# Side-chain replacements in a nanobody against a Sphingomonadaceae monooxygenase family protein

The starting design was a 112-residue nanobody (VHH) directed at an antibiotic biosynthesis monooxygenase family protein from Sphingomonadaceae.

Target sequence: MIQELNIVHVDPKGLTEFENAFAKARELLLHCPGCLGAGLLRSIEVAGKYLVRVDWAELSDHVDRYPASAIAPQVRALLAPHIKAIDPGHFQQVAP

Starting nanobody: EVQLVESGGGLVQAGGSLRLSCVASGITISNSMMAWYRQPPGNERDWVATIILDLTSYADSVKGRFTVSRDNAKNTLYLQMNSLEPEDTATYYCWDESRFIWGQGTLVTVSS

Predicted starting complex, target first:
Amino acid sequence: MIQELNIVHVDPKGLTEFENAFAKARELLLHCPGCLGAGLLRSIEVAGKYLVRVDWAELSDHVDRYPASAIAPQVRALLAPHIKAIDPGHFQQVAP
Amino acid sequence: EVQLVESGGGLVQAGGSLRLSCVASGITISNSMMAWYRQPPGNERDWVATIILDLTSYADSVKGRFTVSRDNAKNTLYLQMNSLEPEDTATYYCWDESRFIWGQGTLVTVSS
């Protein structure tokens, strides 16, 4: 299992809109083969800072299967308008 | 500020080759999930290829003809397009999937 963990920064004027857009994006992602889950964490310290989590069975599910799907452009259309900056990454659990 | 700038598009005859470049600034692309998309006239953007680290993937329509690569020292993403067909005519976009950033696009026209 690979976890995609992205620190994202969203315009503080549009937080509710972003959280609603993520809820819709999550519903789409859960229909993508190889997506095992998705979640959104809001920063306690910084308004507009979030952690976006997407769980993939394998890295190829994100790199190959997802971009080939009809889901990718829909998720992009939902989320891209809200995002000002991202610090992205893929992670593999090595310890509990 | 992150920017992606494509170049290398143009007019080419069917069967020909082109190499597209995408120069990145404000990020280091060696660790980014980078992609090429294309938008044929009057259509939506279609996925072409993705690269992350040493892993590459391709849309079925371009497998064996197109190769995505990067030069980390130049912070540049490439798309080598061989055996071009008229259906490859499109505006080609560099995309940072991890950061949701598009380049401006470069037009490729393949004539018969």
């Amino acid at each position: 299992m690979i976890q995609e963990l992205n620190i994202v920064h969203v315009d503080p004027k549009g937080l509710t809109e972003f959280e609603n857009a993520f809820a819709k994006a999550r519903e789409l992602l859960l229909h993508c083969p190889g997506c095992l889950g998705a979640g959104l964490l809001r920063s306690i310290e910084v308004a507009g800072k979030y952690l976006v989590r997407v769980d993939w069975a394998e890295l190829s599910d994100h790199v190959d299967r997802y971009p080939a799907s009809a889901i990718a452009p829909q998720v992009r259309a939902l989320l891209a308008p809200h995002i000002k900056a991202i610090d992205p990454g893929h992670f593999q659990q090595v310890a509990p | 500020e992150v920017q992606l700038v494509e170049s290398g598009g143009g007019l080419v005859q069917a069967g020909g080759s082109l190499r597209l470049s995408c120069v990145a600034s404000g990020i280091t692309i060696s660790n980014s999930m980078m992609a090429w998309y294309r938008q044929p006239p009057g259509n939506e953007r279609d996925w072409v290829a993705t690269i992350i680290l040493d892993l590459t993937s391709y849309a079925d329509s371009v497998k064996g003809r197109f190769t995505v690569s990067r030069d980390n020292a130049k912070n540049t993403l490439y798309l080598q397009m061989n055996s071009l067909e008229p259906e490859d005519t499109a505006t080609y976009y560099c995309w940072d999937e991890s950061r949701f950033i598009w380049g401006q696009g470069t037009l490729v026209t393949v004539s018969s």

All structures and binding effects described here are computed estimates that would need confirming by experiment. Residues are numbered sequentially along each chain, without an antibody numbering scheme.

The nanobody sat on a largely helical face of the target. Its CDR1 residue Met33 and CDR2 residues Thr50, Ile52, Leu55 and Ser57 gathered around the target's helical stretch from Leu59 to Asp64. Framework Trp47 lay against target Pro67 and Ala68, while Tyr37, Trp95 and Trp102 met target Arg76. In CDR3, Ser98 and Arg99 touched target Pro88, and Phe100 rested on target Leu79, Ala80, Ile83 and Ile86.

Each candidate carried one replacement in the nanobody and was compared with the parent sequence, meaning the best design up to that point.

## Glu97 to Ile

The predicted affinity conferred by Glu97 to Ile trailed that of the parent sequence by a wide margin. In the parent, this CDR3 glutamate only grazed target His62 and Tyr66. The candidate could not be placed on the target with confidence, so those faint contacts leave the size of the loss unexplained. Glu97 was kept.

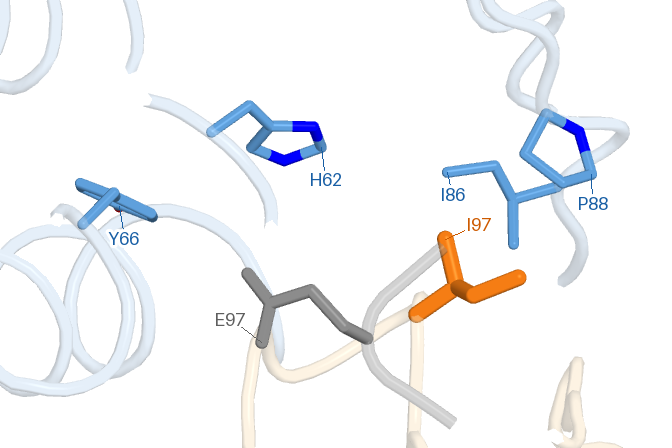
Nanobody Glu97 to Ile beside target His62, Tyr66, Ile86 and Pro88, with the old side chain gray, the new one orange and target residues blue. Only one of the repeated predictions is pictured each time, with dashes for its possible hydrogen bonds; the text goes by what most predictions agree on, which may be fewer bonds.

## Ile52 to Leu

Replacing Ile52 with Leu greatly strengthened predicted binding. In CDR2, isoleucine had touched target Val63, and leucine kept that contact while also reaching Leu59 and His90. The two side chains are equal in size, but leucine branches one carbon farther from the backbone, which probably let it spread over more of this nonpolar patch. The candidate became the parent sequence.

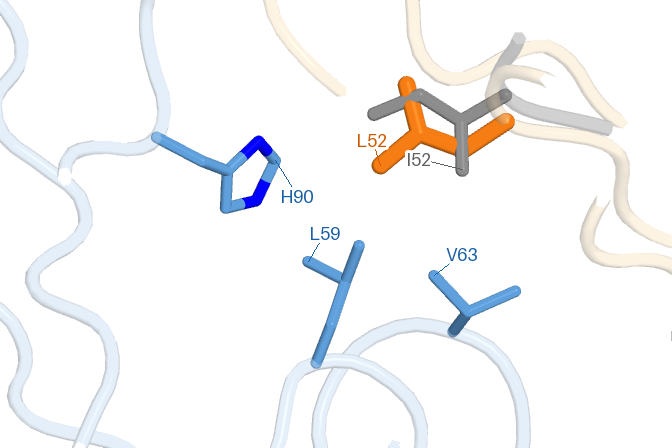
Ile52 to Leu, shown with target Leu59, Val63 and His90.

## Met33 to Leu

In the modelled complex, Met33 to Leu was a strongly affinity-reducing change. Both side chains at this CDR1 position lay against target His62 and Val63, so the contacts alone do not account for the result. Methionine's slender, flexible chain may fit there in a way that branched leucine cannot. Met33 stayed.

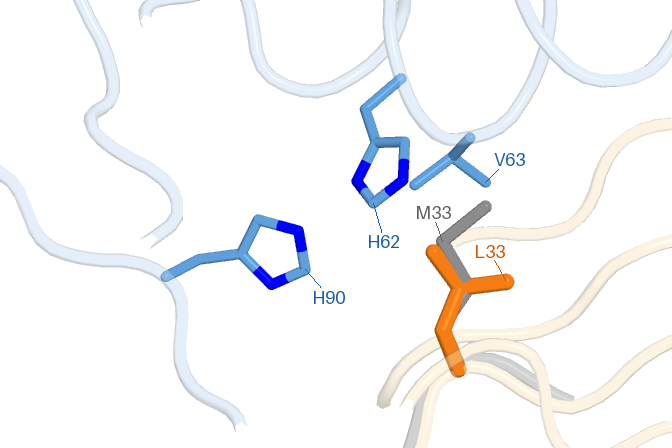
Met33 to Leu, shown with target His62, Val63 and His90.

## Leu52 to Val

The Leu52 to Val candidate was predicted to bind far less strongly than the parent sequence. Leucine had spanned target Leu59, Val63 and His90, whereas valine yielded no reliable pose. Valine is shorter and, like the original isoleucine, branches next to the backbone, suggesting that this position needs reach as well as nonpolar character. Leu52 was retained.

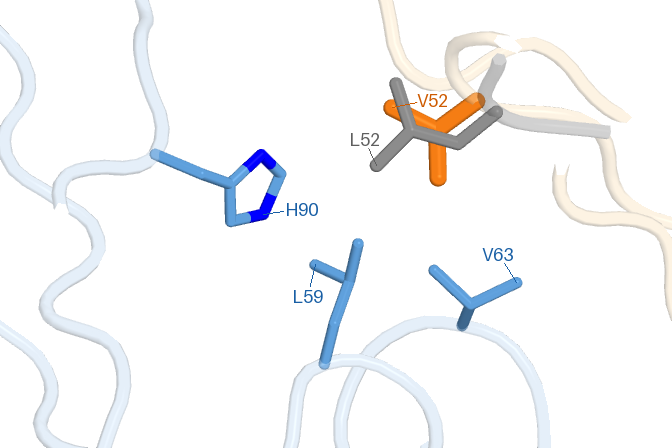
Leu52 to Val, shown with target Leu59, Val63 and His90.

## Met33 to His

For Met33 to His, the computed verdict was much weaker binding. Methionine's fit against target His62 and Val63 gave way to an uncertain complex. A rigid, polar ring is a poor mimic of a pliable nonpolar chain, and together with the leucine result this pointed to a need for methionine's particular shape. The parent sequence was unchanged.

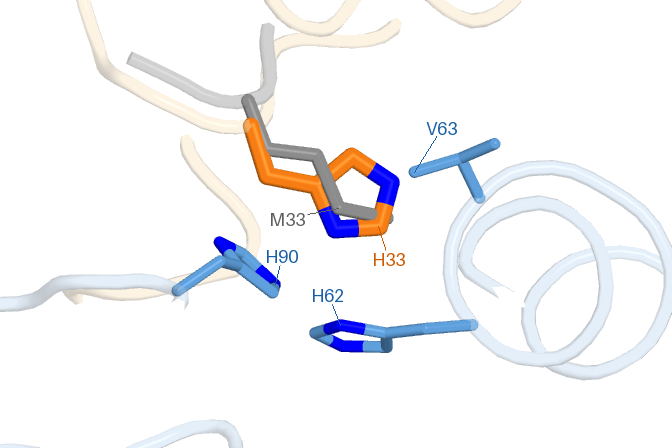
Met33 to His, shown with target His62, Val63 and His90.

## Ser57 to Asn

The affinity expected from Ser57 to Asn fell far below that of the parent sequence. This CDR2 serine had hydrogen-bonded to the backbone of target Val63 and rested against Asp64. Asparagine still touched Asp64, but it bonded to that residue's backbone instead, and the nanobody shifted on the target. The larger side chain apparently could not reproduce serine's close geometry, and it was not adopted.

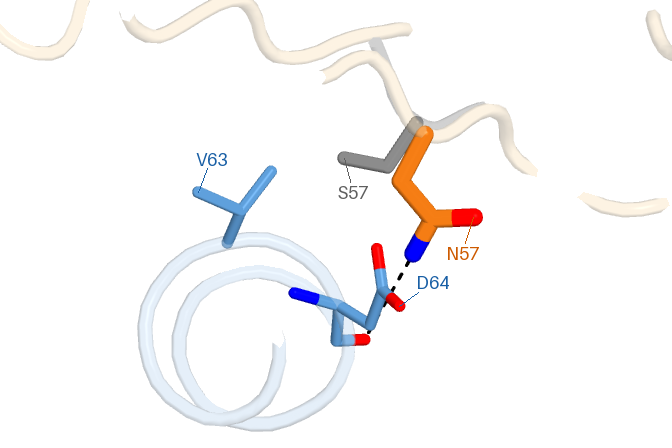
Ser57 to Asn, shown with target Val63 and Asp64.

## Asn31 to Thr

The consequence of Asn31 to Thr was stronger predicted binding. Neither residue at this CDR1 position made a lasting contact with the target, so the interface offers no direct explanation. Threonine might have influenced the shape of the loop that carries Met33, though that is conjecture. Thr31 joined Leu52 in the parent sequence.

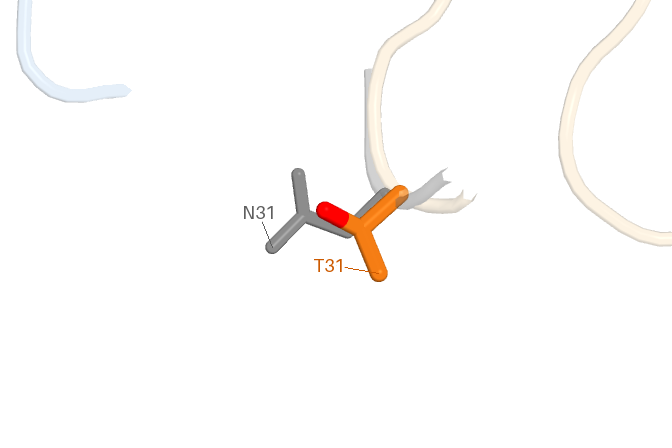
Asn31 to Thr, with no target residue near enough to be drawn.

## Leu52 to Glu

Leu52 to Glu was modelled as a severely affinity-reducing change. In the current parent, leucine lay on target Leu59 and Val63, while the glutamate candidate had no dependable placement. Pressing a carboxylate against these hydrocarbon side chains would strip away its water without offering a polar partner, a likely reason for the loss. Leu52 remained.

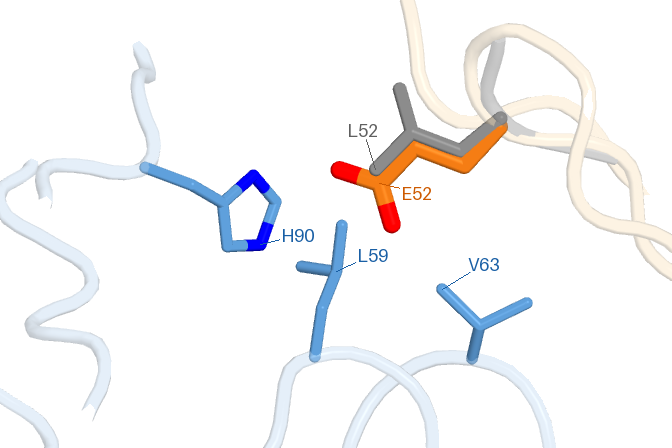
Leu52 to Glu, laid onto the earlier design's pose, with target Leu59, Val63 and His90.

## Phe100 to Ile

With Phe100 changed to Ile, the nanobody was expected to bind much less strongly than the parent sequence. The CDR3 phenylalanine had nestled among target Arg76, Leu79 and Ala80 on a helix, Ile83 in a loop and Ile86 on a strand. Isoleucine gave no trustworthy pose. Although also nonpolar, it probably lacked the breadth to bridge this site as the flat ring did. Phe100 was kept.

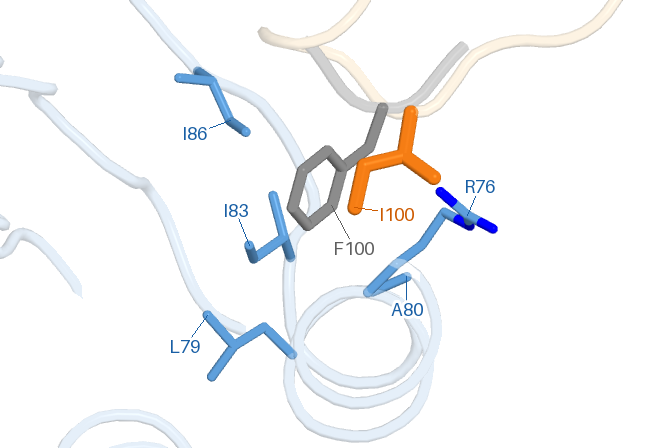
Phe100 to Ile, laid onto the earlier design's pose, with target Arg76, Leu79, Ala80, Ile83 and Ile86.

## Ser57 to Lys

The prediction for Ser57 to Lys was a large drop in binding. Lysine stayed against target Asp64 but lost serine's contact with Val63, including the backbone hydrogen bond. Elsewhere, nanobody Leu55 gained a contact with target Ser60. Neither that gain nor a positive charge near Asp64 was enough to compensate. Asparagine and lysine had both given up the bond to Val63, which suggests that it mattered. Ser57 stayed.

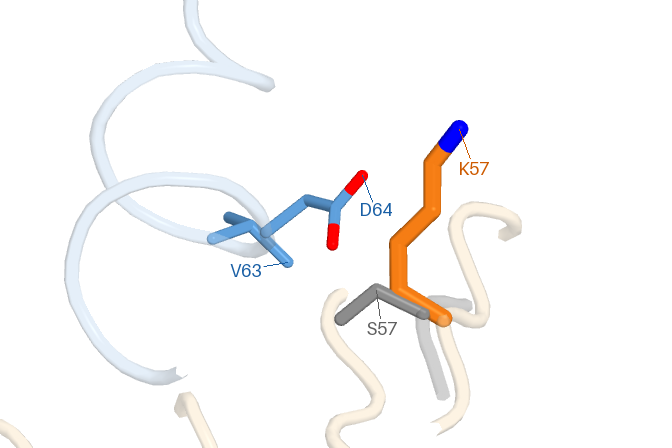
Ser57 to Lys, shown with target Val63 and Asp64.

## Glu97 to Leu

The computed affinity with Glu97 to Leu lagged far behind that of the parent sequence. Glutamate again only brushed target His62 and Tyr66, and leucine left the binding mode unresolved. The branching pattern that had helped at position 52 brought no rescue here, hinting that the trouble lay in losing the charged, polar group. The replacement was set aside.

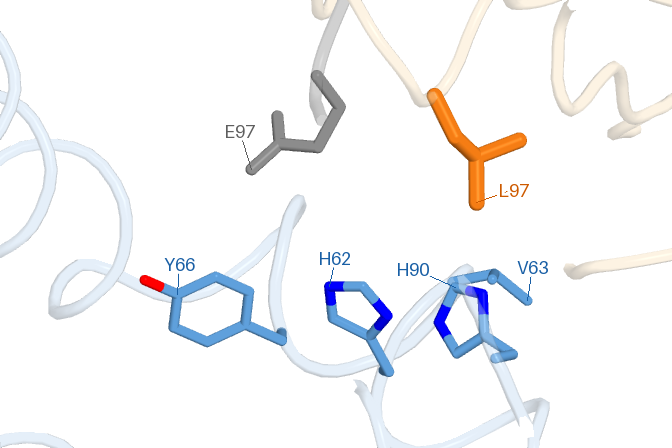
Glu97 to Leu, shown with target His62, Val63, Tyr66 and His90.

## Glu97 to Phe

Changing Glu97 to Phe sharply weakened predicted binding. An aromatic ring could in principle stack with target His62 or Tyr66, which glutamate scarcely touched, but no convincing complex emerged. All the nonpolar replacements here had fared alike. Glutamate may support the CDR3 conformation or suit a partly wet edge of the interface, although the contacts establish neither role. It was retained.

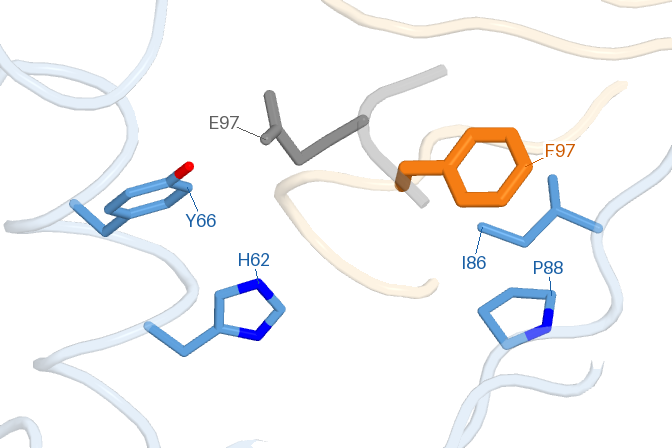
Glu97 to Phe, shown with target His62, Tyr66, Ile86 and Pro88.

## Ser98 to Gly

In the predicted complex, Ser98 to Gly was an affinity-enhancing change. Serine had pressed against target Pro88, whereas glycine only skimmed Ile86 and Pro88, so added packing does not explain the gain. Glycine permits backbone angles that other residues resist, and it may have let CDR3 settle more comfortably. Gly98 was carried forward with Thr31 and Leu52.

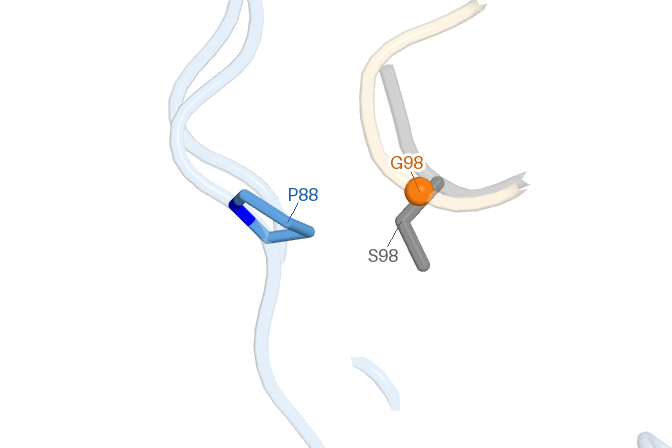
Ser98 to Gly, shown with target Pro88.

## Thr50 to Lys

The Thr50 to Lys candidate bound far less strongly than the parent sequence in the calculations. The compact CDR2 threonine had sat against target Val63, and with lysine the nanobody's position became uncertain. A long, charged chain was probably hard to accommodate beside this closely surrounded valine, even with target Asp64 nearby. Thr50 remained.

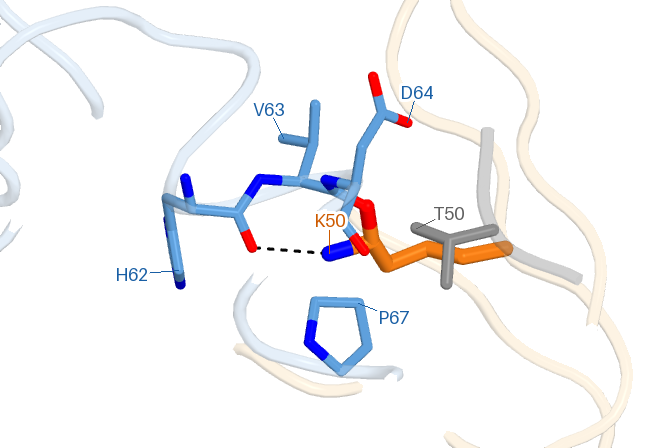
Thr50 to Lys, shown with target His62, Val63, Asp64 and Pro67.

## Leu55 to Met

For Leu55 to Met, predicted binding was essentially unchanged. Methionine preserved this CDR2 leucine's contacts with target Leu59 and Val63 and also reached Ser60. Either nonpolar chain seemed able to cover the patch, and the extra contact brought no evident benefit. The parent sequence kept Leu55.

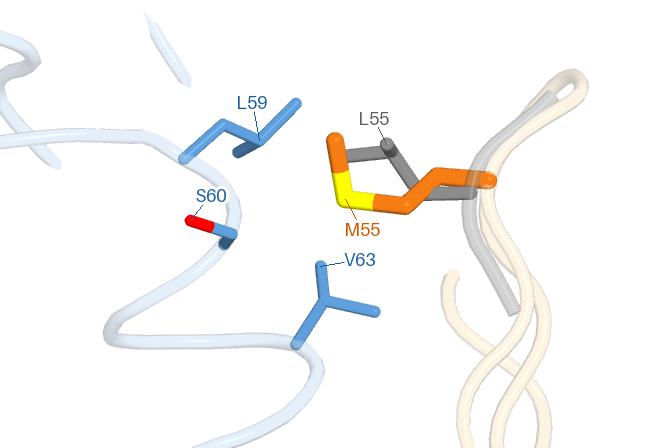
Leu55 to Met, shown with target Leu59, Ser60 and Val63.

## Arg99 to Thr

The affinity predicted for Arg99 to Thr fell well short of the parent's, a large loss. The CDR3 arginine had lain against target Pro88, while threonine made only glancing contact with Ile86. Neighbouring Phe100 also lost its contact with target Arg76. Arginine's long chain may therefore both cover the proline and help position the loop. Arg99 was kept.

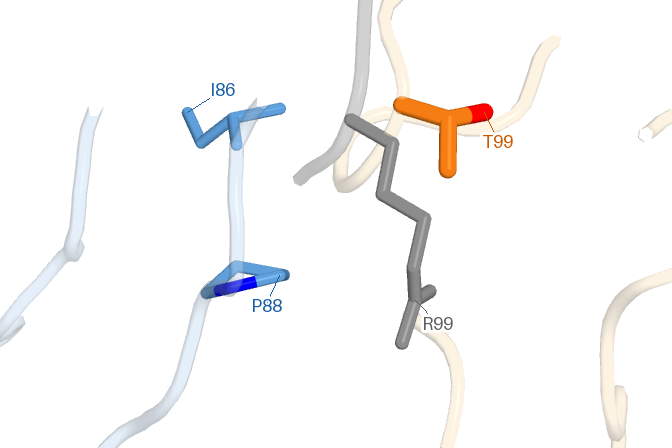
Arg99 to Thr, shown with target Ile86 and Pro88.

## The resulting design and what the target favors

The best design overall combined Asn31 to Thr, Ile52 to Leu and Ser98 to Gly. It was predicted to bind far more strongly than the starting nanobody, through a confidently modelled interface.

Final nanobody: EVQLVESGGGLVQAGGSLRLSCVASGITISTSMMAWYRQPPGNERDWVATILLDLTSYADSVKGRFTVSRDNAKNTLYLQMNSLEPEDTATYYCWDEGRFIWGQGTLVTVSS

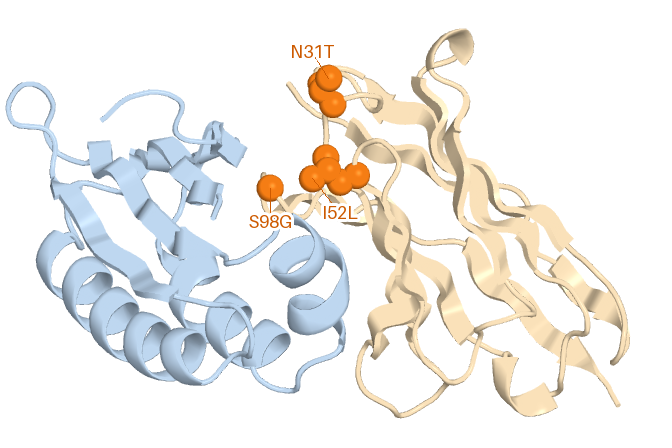
The whole final complex, with the target pale blue, the nanobody pale orange and the side chains that differ from the start as orange spheres.

Around target Leu59, His62 and Val63, the predictions favor closely fitted, uncharged nanobody side chains: flexible methionine at 33, compact threonine at 50, leucine at 52, and leucine or methionine at 55. At 57 they favor a small serine that can hydrogen-bond to the Val63 backbone.

On the other side of the site, they favor the broad ring of Phe100 against target Arg76, Ala80, Ile83 and Ile86, and the long chain of Arg99 over Pro88. Nanobody Trp47 on target Pro67 and Ala68, and Trp95 and Trp102 on Arg76, completed the interface, though their importance was not tested. Thr31, Glu97 and Gly98 were preferred despite little or no direct contact.

The predictions disfavor charge at 50 or 52, a shorter chain at 52, leucine or histidine at 33, larger residues at 57, nonpolar replacements at 97, and smaller side chains at 99 or 100.